The binder, a nanobody, covered a surface of the plasmid stabilization protein from Planctomycetia made up of a patch of strands, the neighboring loops and a helical stretch near the C-terminus. All structures and outcomes described here were computed predictions, plausible but not verified by measurement.

Target sequence: MNGRISKRRAAERDLVDVFHYYLSKKTLKTARGFLTQAEATFERLAKMPSLGTRYHLPGRDDVEVRYMPISRFRMYIVFYRPATDGVEILRVIHGARDIESLAGLHPG

Starting binder sequence: QVQLVESGGGLVQAGGSLRLSCAASGSLSNVISRGWYRQAPGKQRELVAAINVGDYIYYADSVKGRFTLSRDNAKNTVYLQMNSLKPEDTAVYYCNVGRFRSYWGQGTQVTVSS

Predicted structure:
């Protein structure tokens, strides 16, 4: 049974932003390669949702968020939550540059 | 709360070397990345080097081959070895820890004279 992949609007926006970054800084081939590797990573997570590392939200042990680097683009990190039938992709961010963008994952 | 203290900055001649240290204290759970930024007068702060949870290390193109990022987990410290320094490397260097938000040190001045 194939796991389901859903993406929040913020994650879709993240993917577009990274695509445009690579298009402007490298090549179309690299930008397309990023999307291919991101999707391949999402597929692995959907089949094995516990594969990533638990990201502990302060005060919310009841909420399971996990993260994993994107294959071959390893400064970019997928934040996701396991779902009953797969995974929900929450964000795709540069692990050093984009940390402040995670504010939307935290209550308050 | 995370506190970061940079050290190792100073004045050095072009071609010389410096080693920056960033000691961390406080809670380090959920650390996504650790690294160094720099800011020269009148310029925006830029990412210099960072290591993420997967042990992948990023370097800015301007420092590749000259700077080396490393860490000592027992001391909660990251290091930036800066070799072949150029006047263009003159800046305040800030260490950074990325968790659910960014934490910054106070900064350490690096000045490279020609």
């Amino acid at each position: 049974m194939n796991g389901r992949i859903s993406k929040r609007r913020a994650a879709e926006r993240d993917l577009v932003d990274v695509f445009h970054y690579y298009l402007s800084k490298k090549t179309l081939k690299t930008a397309r390669g990023f999307l291919t590797q991101a999707e391949a990573t999402f597929e692995r997570l959907a089949k094995m949702p516990s594969l990533g590392t638990r990201y502990h939200l302060p005060g919310r042990d009841d909420v399971e968020v996990r993260y994993m680097p994107i294959s071959r683009f390893r400064m970019y990190i997928v934040f996701y939550r396991p779902a009953t039938d797969g995974v929900e992709i929450l964000r795709v961010i540069h692990g050093a540059r984009d940390i402040e963008s995670l504010a939307g994952l935290h209550p308050g | 709360q995370v506190q970061l203290v940079e050290s190792g900055g100073g004045l050095v001649q072009a071609g010389g070397s410096l080693r920056l240290s960033c000691a961390a204290s406080g809670s380090l759970s959920n650390v996504i990345s650790r690294g160094w930024y720099r800011q020269a007068p009148g310029k925006q702060r830029e990412l210099v080097a960072a290591i993420n949870v997967g042990d992948y290390i990023y370097y800015a193109d301007s420092v590749k081959g000259r700077f080396t990022l490393s860490r000592d987990n027992a001391k909660n410290t990251v290091y930036l070895q800066m070799n072949s320094l150029k006047p263009e490397d003159t800046a305040v260097y800030y260490c950074n820890v990325g968790r659910f938000r960014s934490y910054w040190g106070q900064g350490t001045q690096v000045t490279v004279s020609s």

Numbering is sequential along each chain and follows no antibody scheme. At the start, the binder's CDR1 lay against target Y55 and H56, with its I32 also reaching target Y67, F79, G95 and I99. CDR2 met target Y67, R74 and M75, and CDR3 met target Y55, P58, E100 and H106. Binder framework residues Y37 and L47 engaged the target loop around A96.

## Mutant 1

With Y to D at position 56 and G to S at position 98, predicted binding was much looser than for the starting design. Binder Y56 had rested on target M75, while G98 had only grazed target I99. The mutant could not be placed reliably on the target. A charged aspartate may have been a poor replacement for a ring beside methionine, but the two effects could not be separated.

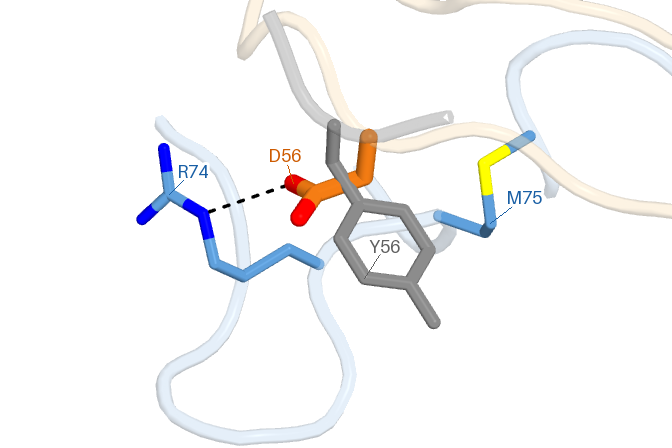
Y to D at position 56 is shown with the old side chain in gray, the new one in orange, and target R74 and M75 in blue. Only one of the repeated predictions is pictured each time, with dashes for its possible hydrogen bonds; only those that persist from model to model count as bonds in the text.

## Mutant 2

Owing to S to E at position 29 and V to F at position 53, the modelled complex strengthened. Binder S29 had lacked a stable contact, whereas E29 lay against target H56 and hydrogen-bonded to it. V53 had reached only target Y67, but F53 also covered M68, P69 and I77, a largely nonpolar patch suited to a broad ring. These gains apparently outweighed a lost hydrogen bond from the binder's F100 backbone to target Y55. This mutant became the running best.

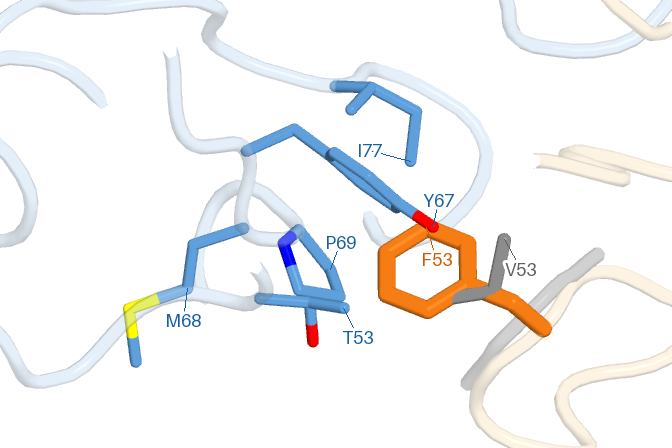
V to F at position 53 is shown with target Y67, M68, P69 and I77.

## Mutant 3

On this prediction, F to V at position 53 and F to R at position 100 made binding much weaker. Valine kept target Y67 and P69 but lost M68 and I77, and arginine kept target P58 and H106 but lost Y55. Binder E29 also stopped packing against target H56. Removing two rings probably left less nonpolar surface buried.

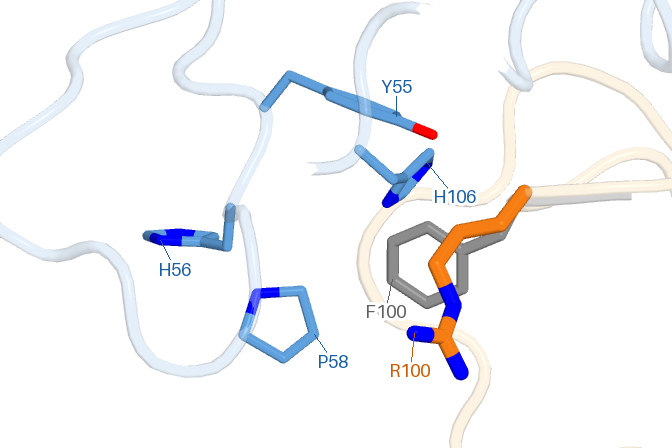
F to R at position 100 is shown with target Y55, P58 and H106.

## Mutant 4

N to Y at position 30 and S to M at position 33 were expected to weaken the complex greatly. Binder N30 and S33 had hydrogen-bonded to the target backbone at H56 and G95, respectively. No dependable binding arrangement emerged for the mutant, possibly because bulky side chains did not fit so close to that backbone.

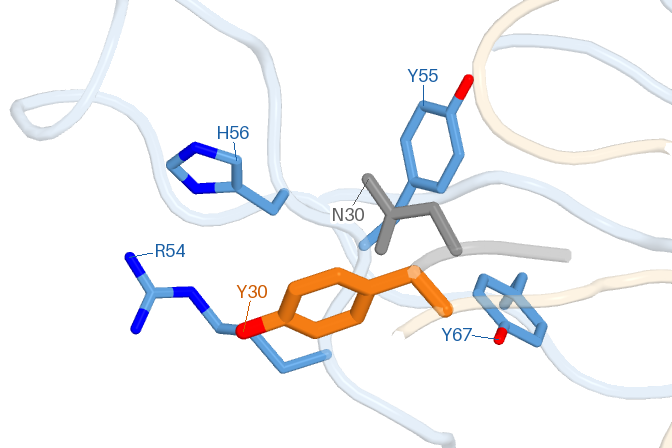
N to Y at position 30 is shown with target R54, Y55 and H56.

## Mutant 5

The mutant with G to D at position 54 and F to E at position 100 gave a predicted affinity gain. Where binder G54 had only brushed target R74, D54 formed a salt bridge with it and rested on P69. Binder E100 gave up the phenylalanine's packing against target Y55, P58 and H106, and only skimmed Y55, I99 and L102. The new charge pair may have helped, although neither substitution was tested alone. Both entered the running best.

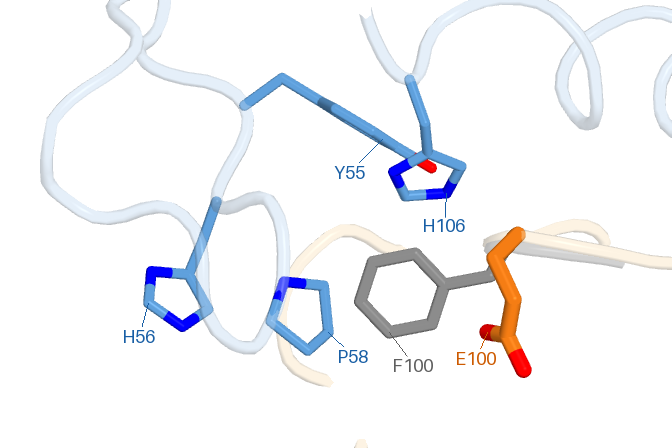
F to E at position 100 is shown with target Y55, P58 and H106.

## Mutant 6

Introducing I to V at position 32 and S to Y at position 102 loosened predicted binding. The shorter V32 kept target G95 and I99 but lost Y55, Y67 and F79. Binder S102 had bonded through its backbone to target E100; Y102 instead hydrogen-bonded to the target backbone from A96 to I99 and lay against A96, I99 and E100. The binder's V31 backbone also gained a bond to target Y67. The lost packing against aromatic rings may have outweighed these additions.

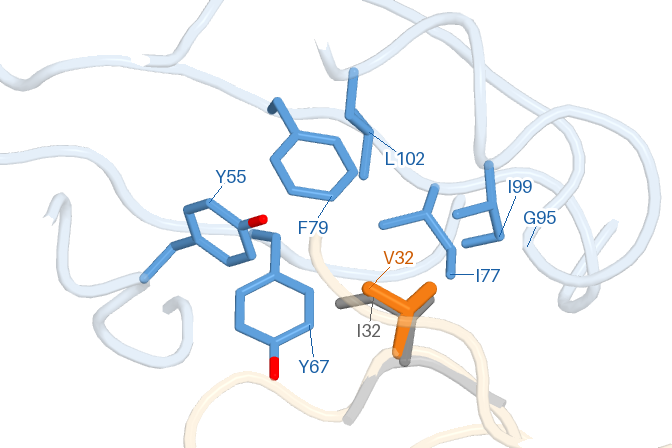
I to V at position 32 is shown with target Y55, Y67, F79, G95 and I99.

## Mutant 7

Owing to D to S at position 54 and R to P at position 101, the modelled complex grew stronger. S54 gave up the salt bridge to target R74 and only grazed P69, while P101 lost the arginine's faint contact with target I99 and E100. Binder I32 lost target Y55, and binder S102 lost its backbone hydrogen bond, but binder E100 settled against target L102 and A103. Proline may have stiffened CDR3 in a favorable shape, though the contacts alone did not explain the gain. Both substitutions were carried forward.

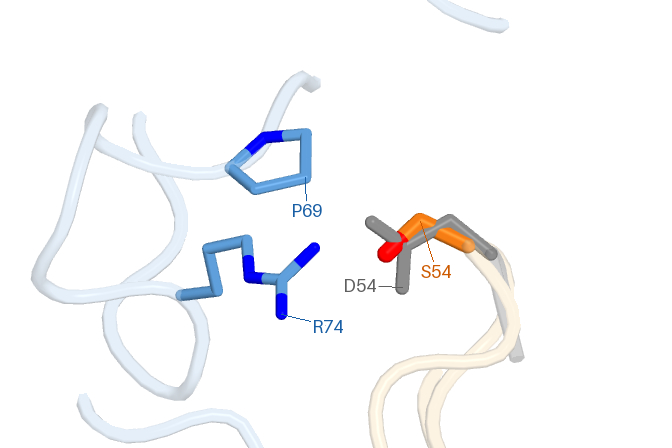
D to S at position 54 is shown with target P69 and R74.

## Mutant 8

In the prediction, S to V at position 54 and S to E at position 102 left binding about the same. Both serines had made marginal contacts, which became packing of V54 against target P69 and of E102 against target I99. The closer contact brought no evident benefit, and neither substitution was kept.

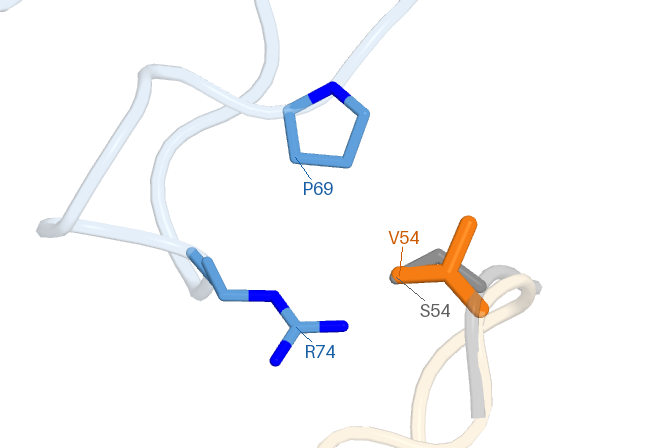
S to V at position 54 is shown with target P69 and R74.

## Mutant 9

N to T at position 30 and F to K at position 53 were expected to weaken the complex severely. Binder N30 had engaged target Y55 and H56, and F53 had covered the patch around target Y67; the mutant's placement was too uncertain to assign contacts. Lysine would bring charge to a nonpolar surface, and branched threonine might not reproduce the asparagine's hydrogen bond.

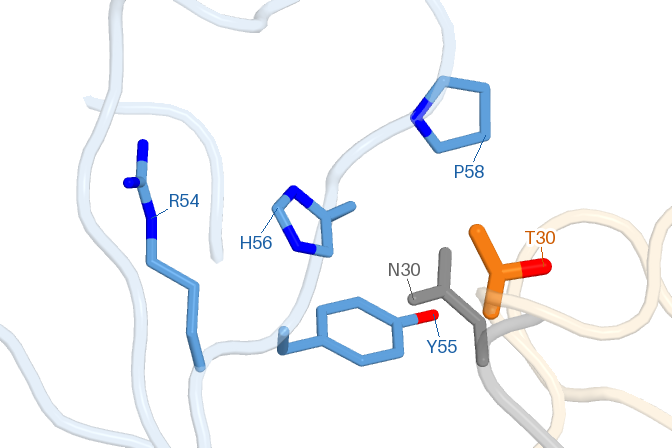
N to T at position 30 is shown with target R54, Y55, H56 and P58.

## Mutant 10

Combining N to Q at position 30 with I to P at position 32 gave a large predicted affinity loss. No reliable bound structure was obtained. The longer glutamine may have misplaced the amide that had bonded to target H56. Proline may have distorted CDR1 while removing the isoleucine's contacts with target Y67, F79, G95 and I99.

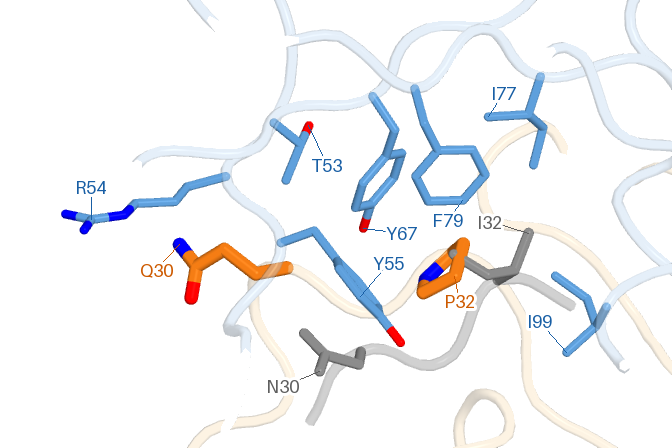
I to P at position 32 and N to Q at position 30 are shown with target Y55, Y67, F79 and I99.

## Mutant 11

With S to R at position 54 and Y to N at position 56, predicted binding loosened. R54 made more contact than serine had, resting on target P69 and hydrogen-bonding to target T53 and the L51 backbone. However, binder Y56 had lain against target R74 and M75, and N56 kept only R74. As in mutant 1, losing the ring beside methionine was a plausible cost.

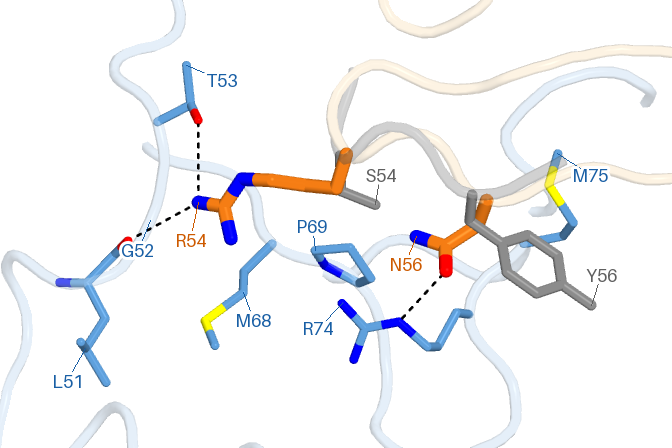
S to R at position 54 and Y to N at position 56 are shown with target L51, T53, P69, R74 and M75.

## Mutant 12

Owing to S to G at position 54 and R to T at position 99, the modelled complex weakened. Glycine lost the serine's light contact with target P69, while binder T99, like R99, only brushed target I99. These small contact changes did not explain the result.

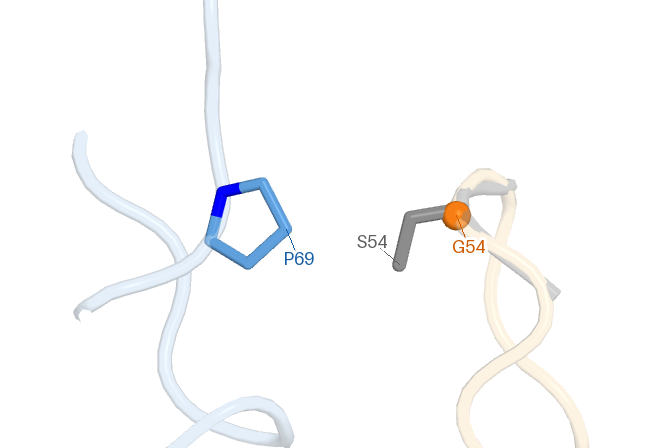
S to G at position 54 is shown with target P69.

## Mutant 13

On this prediction, S to A at position 33 and E to R at position 100 made binding weaker. Lacking a hydroxyl, A33 lost the hydrogen bond to the target G95 backbone. Binder R100 kept the glutamate's contact with target L102 but not with A103. Either loss could have contributed.

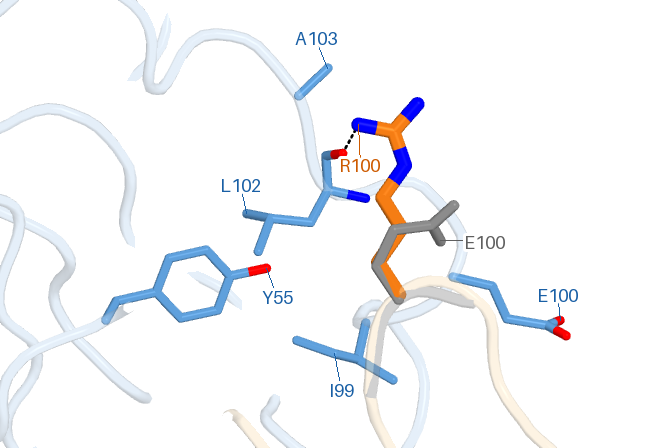
E to R at position 100 is shown with target I99, E100, L102 and A103.

## Mutant 14

N to S at position 30 and F to V at position 53 were expected to weaken the complex greatly. S30 kept target Y55 and the bond to the H56 backbone, but neither it nor binder E29 still packed against H56. V53 retained only target Y67, and binder Y58 lost target M75. New contacts from binder I32 to target Y55, and from binder S54 to target P69 and R74, apparently did not compensate.

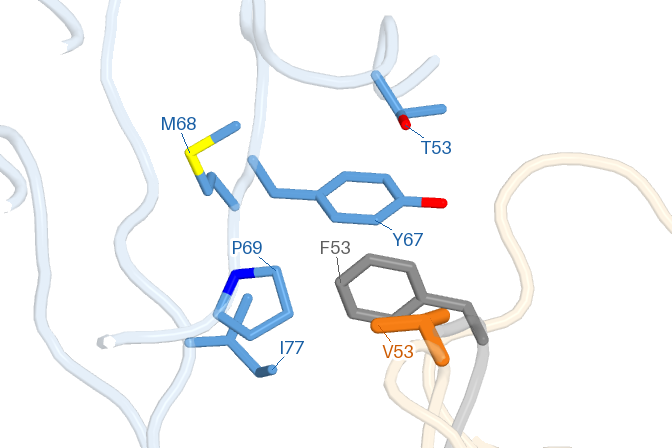
F to V at position 53 is shown with target Y67, M68, P69 and I77.

## Mutant 15

The mutant with E to D at position 29 and S to Y at position 33 showed a large predicted affinity loss. The shorter D29 no longer held contact with target H56. Y33 exchanged the serine's hydrogen bond for packing against target G95 and A96, and binder I32 lost G95, which suggested that the ring crowded its neighbor.

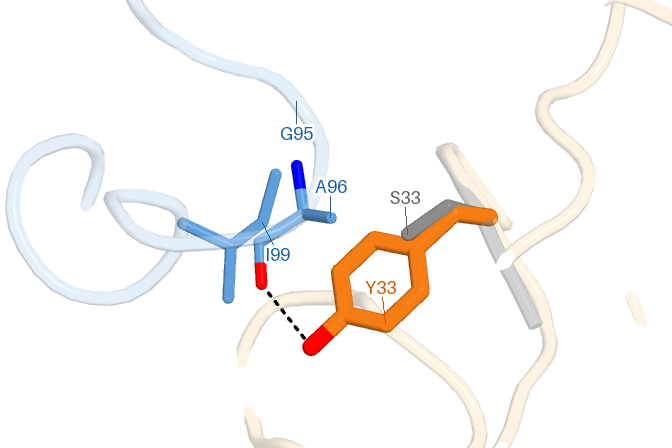
S to Y at position 33 is shown with target G95, A96 and I99.

## Mutant 16

Introducing E to L at position 29 and I to S at position 32 made predicted binding much looser. The mutant's position on the target was unresolved. Small, polar serine probably could not fill the isoleucine's place among target Y67, F79 and I99, although replacing E29 beside target H56 may also have mattered.

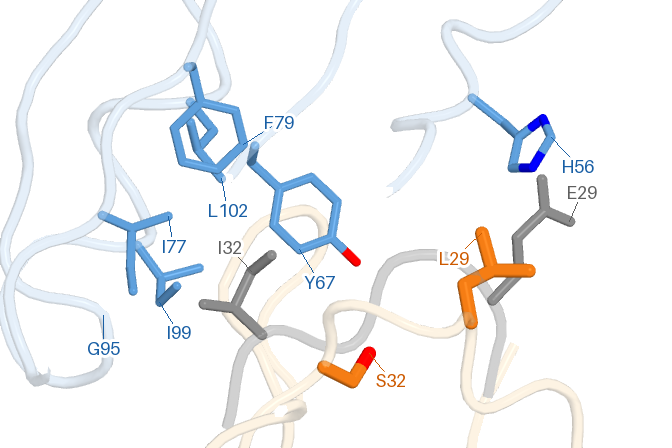
I to S at position 32 and E to L at position 29 are laid onto the earlier design's pose, with target H56, Y67, F79 and I99.

## Mutant 17

Owing to E to F at position 29 and G to R at position 98, the modelled complex weakened sharply. F29 only skimmed target H56, where glutamate had packed. R98 turned the glycine's faint contact with target I99 into packing and hydrogen-bonded to the target backbone at D98 and E100. Meanwhile, binder I32 lost target I99 and gained Y55, and binder E100 lost target A103. The arginine may have made its contacts at the expense of existing ones.

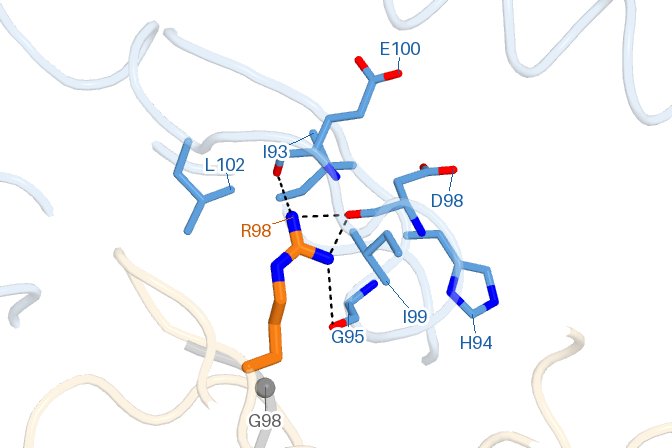
G to R at position 98 is shown with target D98, I99 and E100.

## Mutant 18

In the prediction, F to V at position 53 and E to F at position 100 made binding weaker. V53 lost target M68, P69 and I77. Binder F100 kept target A103 and exchanged L102 for target E100 and H106, while binder S102 regained hydrogen bonds to target E100. These CDR3 contacts seemingly did not offset the uncovered strand patch.

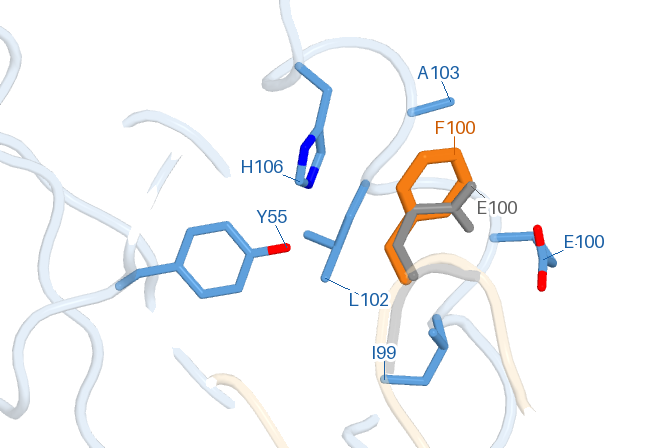
E to F at position 100 is shown with target E100, L102, A103 and H106.

## Final design

Mutant 7 was the best design overall, with predicted binding far stronger than at the start. It differed from the starting binder in carrying E29, F53, S54, E100 and P101.

Final binder sequence: QVQLVESGGGLVQAGGSLRLSCAASGSLENVISRGWYRQAPGKQRELVAAINFSDYIYYADSVKGRFTLSRDNAKNTVYLQMNSLKPEDTAVYYCNVGREPSYWGQGTQVTVSS

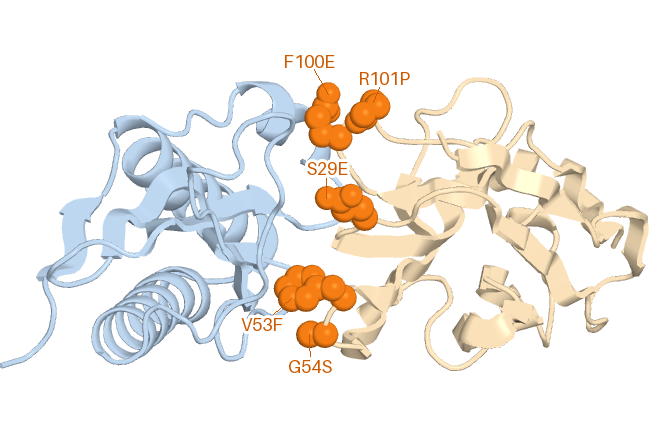
The whole final complex is shown with the target in pale blue, the binder in pale orange, and side chains that differ from the start as orange spheres.

## What the predictions favored

Because substitutions came in pairs, preferences at single positions remained inferences. The predictions favored two hydrophobic anchors on the binder: isoleucine at position 32, among target Y67, F79 and I99, and phenylalanine at position 53, across target Y67, M68, P69 and I77. Around them, they favored compact polar side chains that bonded to the target backbone, N30 and S33, along with glutamate at position 29 to reach target H56 and tyrosine at position 56 beside target M75. Binder Y37, L47, N52 and Y58 also formed part of the interface but were never varied.

Binder position 54 was more permissive, with aspartate, serine and valine all appearing in mutants that held or improved predicted binding. In CDR3, the favored combination was glutamate at position 100, against target L102 and A103, followed by proline. The predictions argued against shrinking either anchor or making it polar, replacing N30, adding bulk at position 33, replacing G98 and placing arginine at position 100. Extra hydrogen bonds elsewhere did not rescue mutants that had reduced the size of either anchor.